Biochemist: What makes this target surface hard to bind? It is a carbohydrate porin from Pseudomonadota, and porins are barrels of β-strands in the bacterial outer membrane.

Structural biologist: The site is mostly strands, greasy in some places and charged in others. A binder has to cover leucines, phenylalanines and tryptophans, satisfy the backbone of an exposed strand, and still answer scattered acids and bases. Every structure and every binding outcome we discuss is computed; nothing here has been measured.

Biochemist: These are the two chains, the second being a 74-residue minibinder.

Target: MPGDLSTWIRAGAMYNTSEFKDLSELATGGTKSGVPGFYLLADRQLWQQDPSSPLTAYRGIYVGGTAMYTPPKTAAFYQYYEGRLYWIGPSASRPKDMLSLVYSRNEVSPHLADFVNGFATETLVGARYNTNTITASYTAHLRPGIWGTLGVAYTDHPSISYFPREGSSLNFLGCLFLLF

Starting binder: MELVLFFFRQVERRMLLYPRRLEPEDSNVLMLFLLITRNDDGITIVIKVGKYRSDDDPYQEPEESTTITIKFPR

In silico complex, binder last:
Amino acid sequence: MPGDLSTWIRAGAMYNTSEFKDLSELATGGTKSGVPGFYLLADRQLWQQDPSSPLTAYRGIYVGGTAMYTPPKTAAFYQYYEGRLYWIGPSASRPKDMLSLVYSRNEVSPHLADFVNGFATETLVGARYNTNTITASYTAHLRPGIWGTLGVAYTDHPSISYFPREGSSLNFLGCLFLLF
Amino acid sequence: MELVLFFFRQVERRMLLYPRRLEPEDSNVLMLFLLITRNDDGITIVIKVGKYRSDDDPYQEPEESTTITIKFPR
């Protein structure tokens, strides 16, 4: 439909048949085989910058999200959530470039975190149950099939375990990616 | 080390989404990552090269990858 705001949704599952350590049995070295994972991604264009041009109607502002779950006995990071706000083509001269702001959250398996915290008597190691990151980035379409990204992120407590104190981290990223 | 895991998972997932939307004819992506992290433990530099399918599976591991980590402790 001309002028329709785009939406796309993906959902799926995976099953890894490998043997993994059972995080609820770390003291005994127990294992578990067969680990499912589930995911949902959704994105929606909120505003079309060029609604009358089918070739550039993708320019505009988008929101999106990702949710992932794997049972906590066999995954150190058993839940993941991401919220995305991004602008494709802020400049008409660079219609495929993108400016983005992303919030993301990892949940740590309570089995793993409880196990680590049970040994915290030496003051050396504790564990967090989640981490949160905010990322701002700019992605450039350099040539057909060639893309580059620069960004900066802030993470409140970037480790599952900390010793003796763990502050926040500042992260700089660069990425070059080639399609073929 | 755990910081690297968080960050790469986030970046890898995002980078796969946009090429698929804007240049959908290609089925593979080669990604070169550079990550520089500063925290109370010092500076960590991670360089990763990976080959990925162009799809939306966030559980995707790269088909081939190599990672180099360099730490400059306090």

Structural biologist: In the starting model, binder strand 28–38 pairs through its backbone with the target's 170–180 strand. A binder helix covers the neighboring strands, and a loop around binder Y59 reaches the target's M14 and M68.

Biochemist: Take L22Q, R13N and F33W together. Binder L22 lies against the target's Y58, K96 and W147, F33 touches C175, and R13 only grazes M68.

Structural biologist: This design is predicted to bind worse, so the start remains the running best. Q22 keeps only W147 of the target, while N13 and W33 touch what their predecessors touched. Trading a nonpolar side chain for a polar amide beside W147 may contribute, but the three substitutions are not separated.

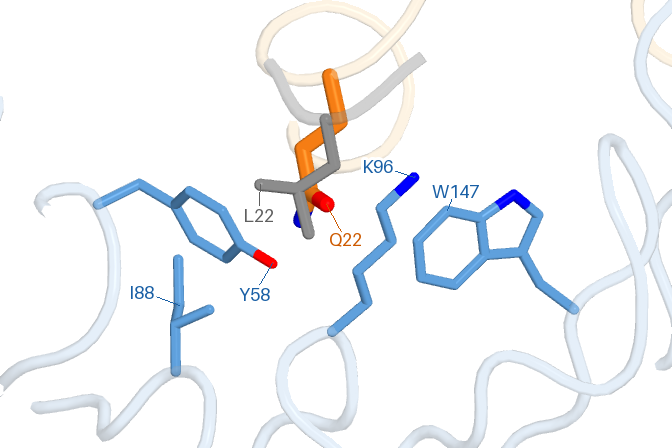
Binder L22Q near the target's Y58, I88, K96 and W147, with the old side chain gray, the new one orange and the target blue. Throughout, dashed lines are the polar contacts of just the one model drawn; the discussion ignores those that don't recur across predictions.

Biochemist: Next, Y59Q with L5R and L17A. Y59 rests on the target's M14, G37, F38, Y39 and M68, and its side chain hydrogen-bonds to T70 and to the backbone of F38 and Y69. L17 covers the target's L41, and L5 has no lasting contact.

Structural biologist: Predicted affinity holds steady, and the running best stays. Q59 retains only M14 and M68, A17 loses L41, and R5 touches nothing lasting. L16 of the binder picks up the target's F177, which may offset some of the loss. So many lost contacts with so little predicted cost is a warning against simply counting them.

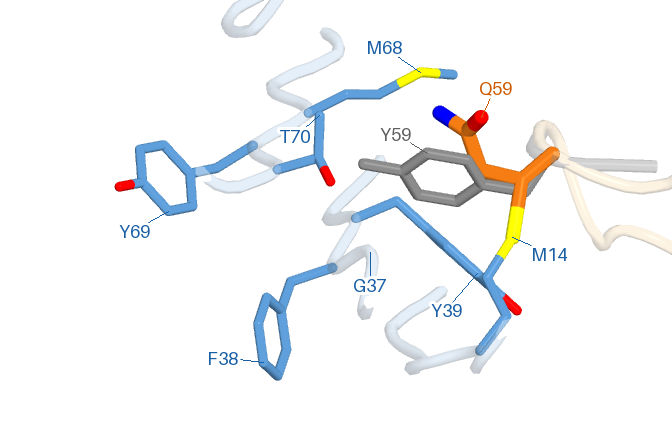
Binder Y59Q beside the target's M14, G37, F38, Y39, M68, Y69 and T70.

Biochemist: What about E23M, V11W and L30F? E23 hydrogen-bonds to the target's H141 and W147 and to the backbone of G145. V11 is only marginally near L173, and L30 pairs with L178 through its backbone and covers it.

Structural biologist: No clear change is predicted, so the start is kept. M23 gives up the polar contacts and sits against the target's W147, F177 and L179. W11 now covers L173, and F30 keeps its pairing while adding F180. New nonpolar contact may be paying for the lost hydrogen bonds, though the set can't say at which position.

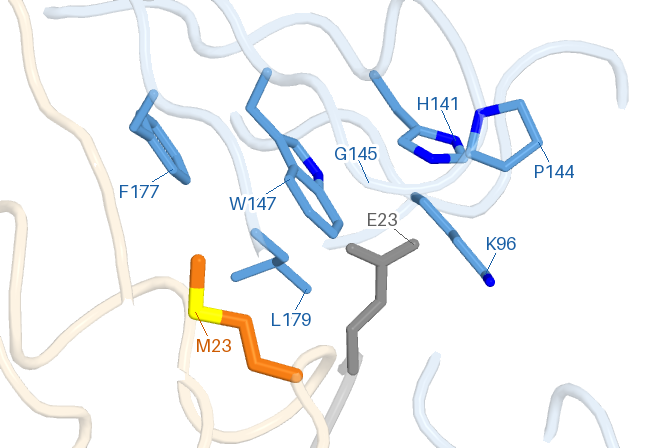
Binder E23M near the target's K96, H141, P144, G145, W147, F177 and L179.

Biochemist: Now Y59K, L30V and R38I. Y59 and L30 start with the contacts already described, and R38 pairs through its backbone with the target's L170.

Structural biologist: This one is expected to be a weaker binder and is not kept. K59 holds M14, M68 and the hydrogen bond to T70 but loses the rest. V30 and I38 both keep their backbone pairing; V30 shifts its side chain from L178 to F180, and I38 gains F172. A charged lysine is a poor match for the methionines here, which may matter, but no single substitution can be blamed.

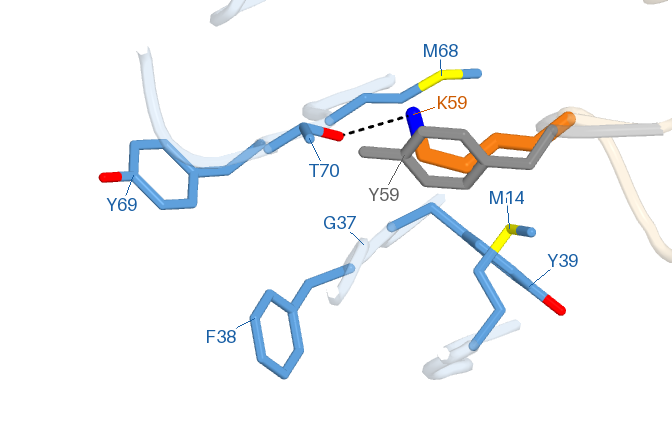
Binder Y59K beside the target's M14, G37, F38, Y39, M68, Y69 and T70.

Biochemist: A single substitution, then: F7L. In the running best, F7 sits at the margin of the interface, near the target's N171.

Structural biologist: Predicted affinity is essentially unchanged, and F7 stays. L7 settles on the target's T155 instead. Both side chains are nonpolar, and the phenylalanine had little contact to lose, which fits a neutral result.

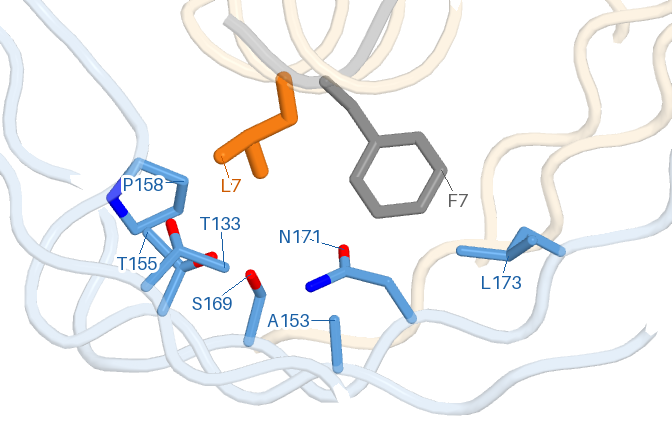
Binder F7L near the target's T133, A153, T155, P158, S169, N171 and L173.

Biochemist: And N28M? N28 pairs with the target's F180 through its backbone, and its side chain lies on that same phenylalanine.

Structural biologist: The design is expected to bind about as well as before, so N28 is retained. M28 keeps both the pairing and the contact with F180. The backbone does the same job in either case, and the neutral result suggests that the amide isn't essential.

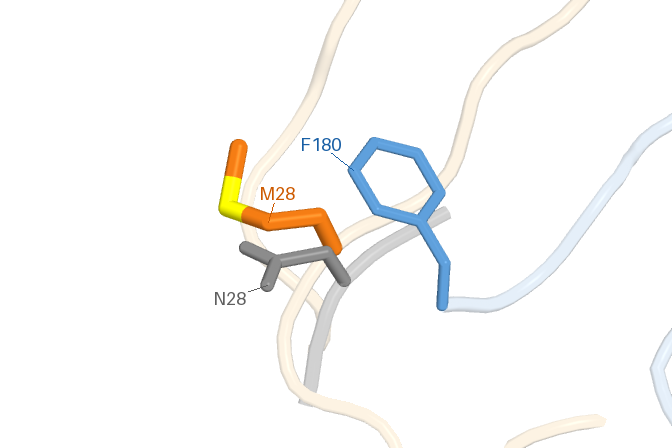
Binder N28M against the target's F180.

Biochemist: Consider Y59D with E2Y and L17F. Y59 still has its full set of contacts, L17 covers the target's L41, and E2 is only marginally near S159.

Structural biologist: Predicted affinity decreases, and the running best is still the start. D59 keeps only M14 of the target. Y2 reaches F77 and I160, while F17 moves to W8 and D43. A short, charged aspartate suits a methionine-lined spot poorly, which may explain part of the loss, but the two other substitutions cloud the reading.

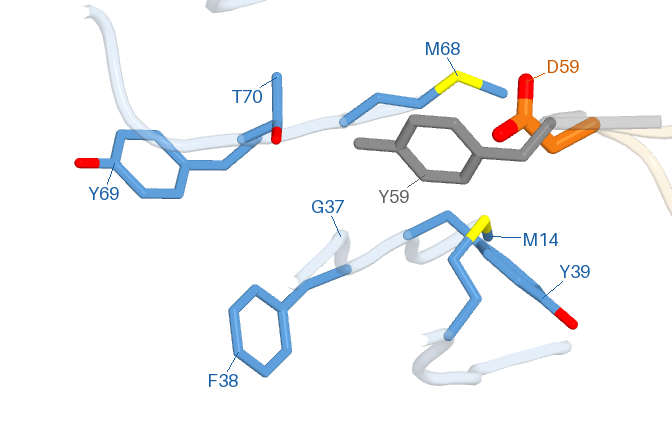
Binder Y59D beside the target's M14, G37, F38, Y39, M68, Y69 and T70.

Biochemist: Then S27R alone. S27 is at the start of the binder's pairing strand, where its backbone hydrogen-bonds to the target's F180.

Structural biologist: This design is predicted to bind better and becomes the running best, so R27 is carried forward. The backbone bond to F180 disappears, but R27 lies along the target's L179 and F180. Elsewhere, binder Y18 gains a hydrogen bond to S100. Arginine is much longer than serine, and much of that length is hydrocarbon, so broader cover of the nonpolar strand end is a plausible reason.

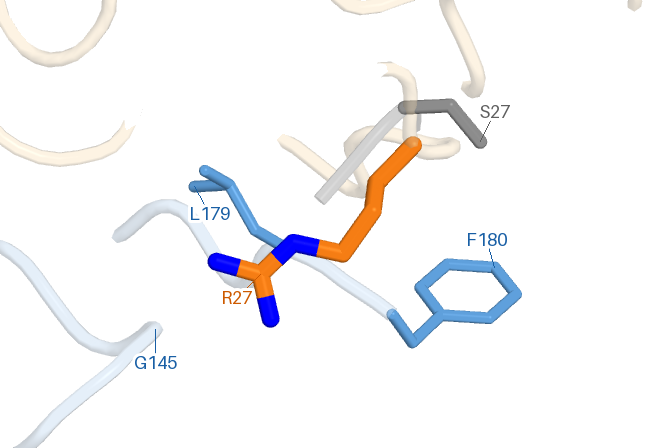
Binder S27R near the target's G145, L179 and F180.

Biochemist: On that background, take L3F, F7L and P19L. L3 touches the target's P158; F7 now lies on A153, N171 and L173; P19 sits against W147, F177 and L179.

Structural biologist: There is another predicted gain, and all three substitutions join S27R in the running best. F3 keeps P158 and adds the target's F77 and T155. L7 narrows to N171, and L19 touches the same three residues that P19 did. The larger, aromatic F3 may help beside F77. F7L was neutral alone on the starting design, but that doesn't settle its role here, and L3F and P19L are never separated.

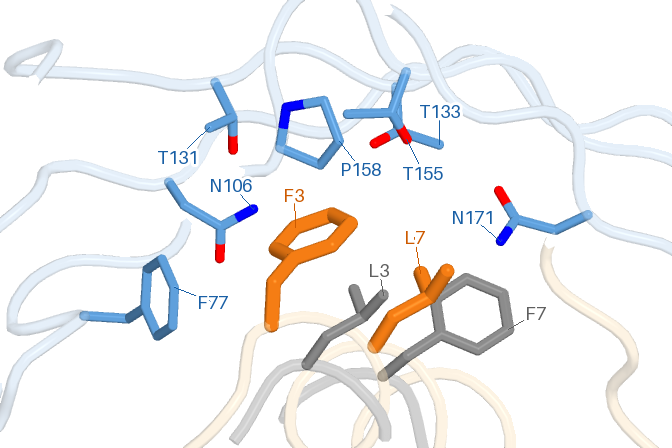
Binder L3F and F7L, with the old binder laid onto the new pose, near the target's F77, N106, T131, T133, T155, P158 and N171.

Biochemist: What does R20Q do? R20 is on the helix but makes no lasting contact with the target.

Structural biologist: The substitution is predicted to weaken binding, so R20 stays. Oddly, Q20 gains a hydrogen bond to the target's R10. The binder's D56 loses its backbone hydrogen bond to that same arginine, and D57 moves off it. The contacts don't explain the outcome convincingly; a new hydrogen bond is no guarantee of a predicted gain.

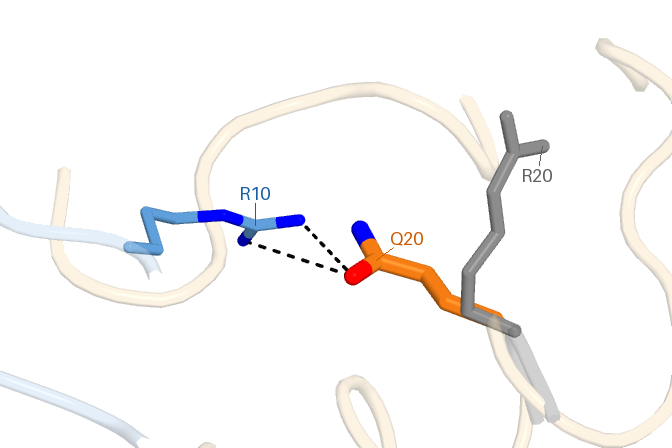
Binder R20Q near the target's R10.

Biochemist: Now F6L with L32F and R38I. F6 lies among the target's M68, F77, Y80 and N106. L32 and R38 pair through their backbones with L176 and L170.

Structural biologist: Predicted affinity stays level, and nothing is carried forward. L6 keeps F77 and N106 but drops M68 and Y80. F32 adds side-chain contact with the target's L176 and L178, I38 adds F172, and both keep their pairing. The smaller leucine covers less at position 6, and the new nonpolar contacts may compensate.

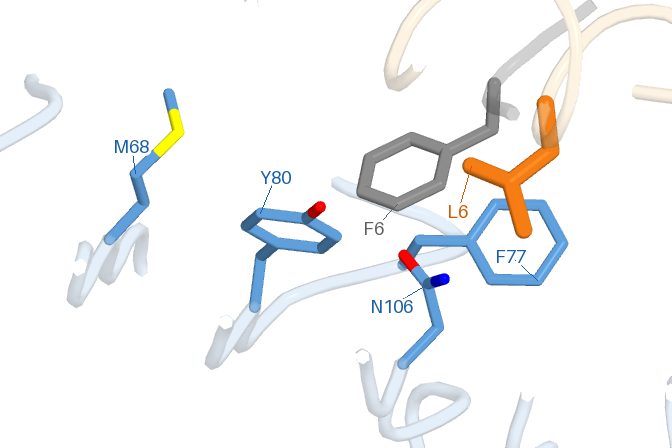
Binder F6L near the target's M68, F77, Y80 and N106.

Biochemist: Does L32F do anything by itself? L32 offers the target's L176 its backbone, with no notable side-chain contact.

Structural biologist: No meaningful shift is predicted, so L32 is kept. F32 preserves the pairing and again lies against the target's L176 and L178. The added aromatic surface looks favorable in the model, yet it earns no predicted gain.

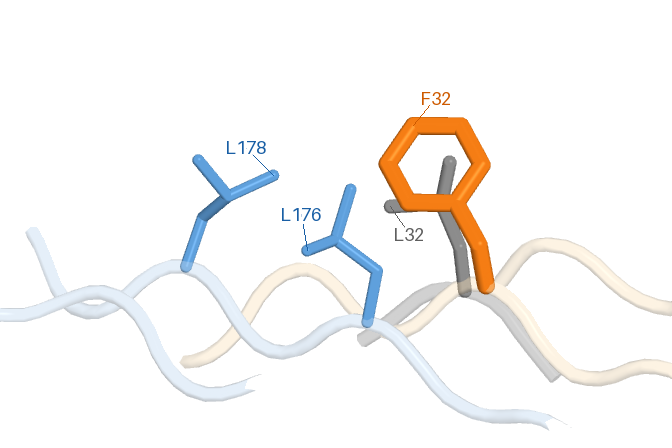
Binder L32F near the target's L176 and L178.

Biochemist: Next come Y59F, N28D and F33Y. In the running best, Y59 contacts the target's M14, Y39, L41 and M68, without its earlier hydrogen bonds. N28 pairs with and covers F180, and F33 touches C175.

Structural biologist: The combination is expected to be a weaker binder and is set aside. F59 stays on M14, Y39 and M68, trading L41 for G37 and F38. D28 and Y33 keep the listed contacts of the residues they replace. A negative charge beside the nonpolar F180 may be unfavorable, but these three changes can't be told apart.

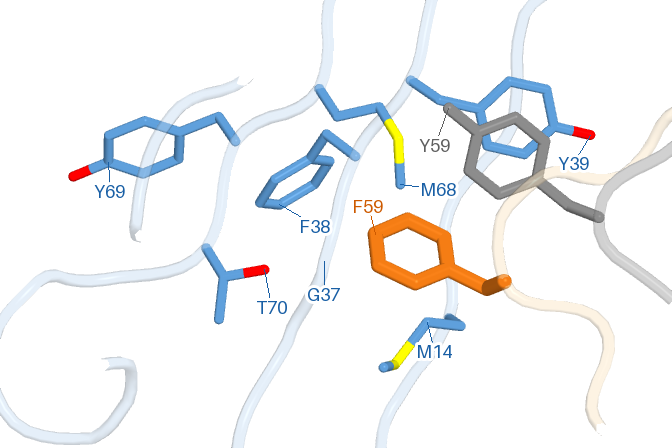
Binder Y59F near the target's M14, G37, F38, Y39, M68, Y69 and T70.

Biochemist: Consider M15Q, on the helix. M15 lies against the target's F177.

Structural biologist: It is predicted to bind about equally well, and M15 remains. Q15 leaves F177, hydrogen-bonds to the target's T149 and touches C175. A polar contact may be standing in for a nonpolar one.

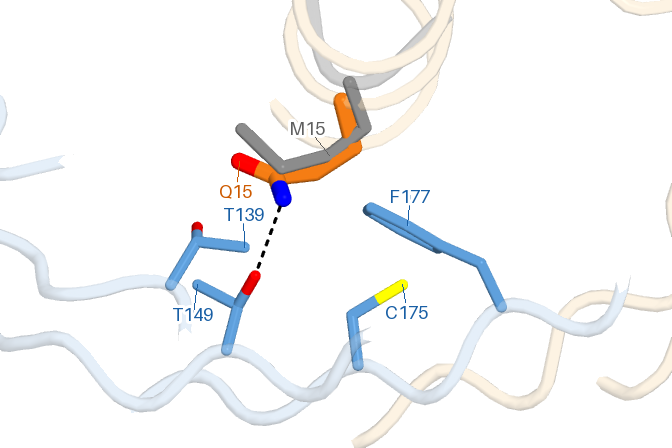
Binder M15Q near the target's T139, T149, C175 and F177.

Biochemist: Y59F on its own would test the hydroxyl. Y59 still touches the target's M14, Y39, L41 and M68.

Structural biologist: Predicted affinity barely moves, if at all, and Y59 stays. F59 touches the same four residues. The aromatic ring seems sufficient in this background, so Y59F alone is an unlikely cause of the loss predicted with N28D and F33Y.

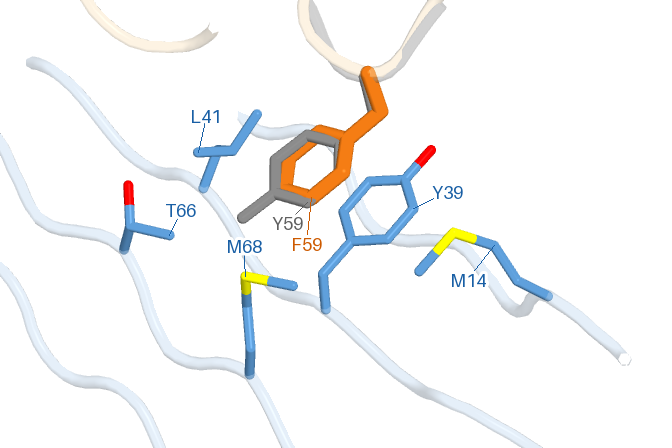
Binder Y59F near the target's M14, Y39, L41, T66 and M68.

Biochemist: How about L32F with R27K and R38I? R27 rests on the target's L179, while L32 and R38 supply backbone pairing to L176 and L170.

Structural biologist: The result is a predicted tie, so the running best is unchanged. K27 still covers L179, F32 adds side-chain contact with L176, and I38 adds F172. Lysine shares arginine's length and positive charge, which may be why it is tolerated, though its partners could mask a small effect.

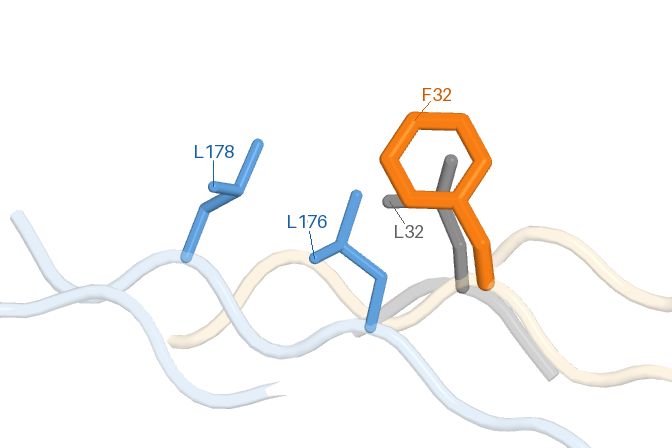
Binder L32F near the target's L176 and L178.

Biochemist: And L32T, a smaller, more polar choice at that strand position?

Structural biologist: Again, predicted affinity is much the same, and L32 is retained. T32 keeps the backbone pairing with the target's L176. Since phenylalanine and threonine both come out level there, the backbone probably matters more than the side chain.

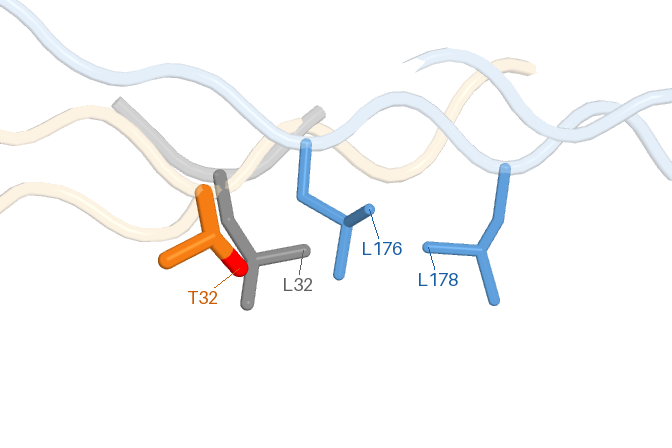
Binder L32T near the target's L176 and L178.

Biochemist: Now R21F. R21 forms a salt bridge with the target's D43 and lies against W8 and Y86.

Structural biologist: No real difference is predicted, and R21 stays. F21 loses the salt bridge and Y86 but still touches W8 and D43. Aromatic contact with the tryptophan may make up for the lost charge pairing.

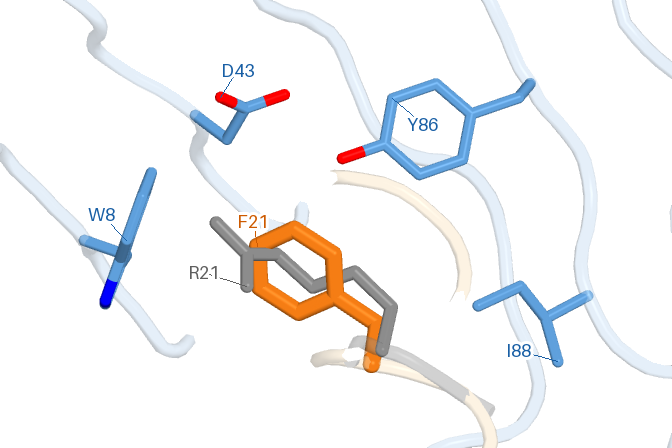
Binder R21F near the target's W8, D43, Y86 and I88.

Biochemist: Which design finishes as the best?

Structural biologist: It is the one carrying S27R, L3F, F7L and P19L. It is predicted to bind far better than the start, and its modelled pose is confident.

Final binder: MEFVLFLFRQVERRMLLYLRRLEPEDRNVLMLFLLITRNDDGITIVIKVGKYRSDDDPYQEPEESTTITIKFPR

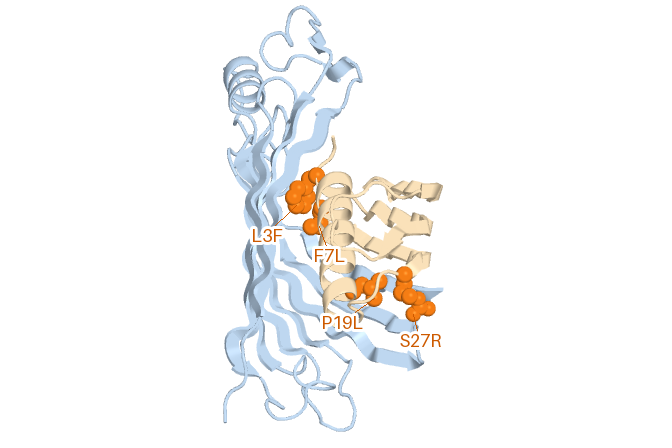
The whole final complex, with the target pale blue, the binder pale orange and the side chains that differ from the start shown as orange spheres.

Biochemist: So what does this target want from a binder?

Structural biologist: First, a strand that satisfies its exposed edge. In the final model, binder N28, L30, L32, L34, I36 and R38 pair through their backbones with the target's F180, L178, L176, G174, F172 and L170. Position 32 tolerates varied side chains; position 28 accepts methionine, while aspartate there appears only in a losing combination.

Biochemist: And the side chains around that strand?

Structural biologist: The predictions favor a long, basic residue at 27, where arginine brings the clearest isolated gain and lysine looks tolerable. They also favor the set of F3, L7 and L19, without showing which member matters most. At 59, an aromatic ring suits the target's M14 and M68, and the hydroxyl seems optional. Lysine and aspartate there occur only in losing sets, so caution is wiser than a ban; glutamine came through level in its set. At 22, a nonpolar residue facing W147 is the safer choice, since glutamine was tried only in a losing group.

Biochemist: What about charge and polarity on the helix?

Structural biologist: R14 pairs with the target's E82 in the final model, but that contact is untested. The R21 salt bridge to D43 looks replaceable by aromatic contact, and position 15 accepts either methionine or glutamine. R20 is best left alone, even though the contacts don't say why. Above all, avoid judging a substitution by its contact count: here, added contacts often bring no predicted gain.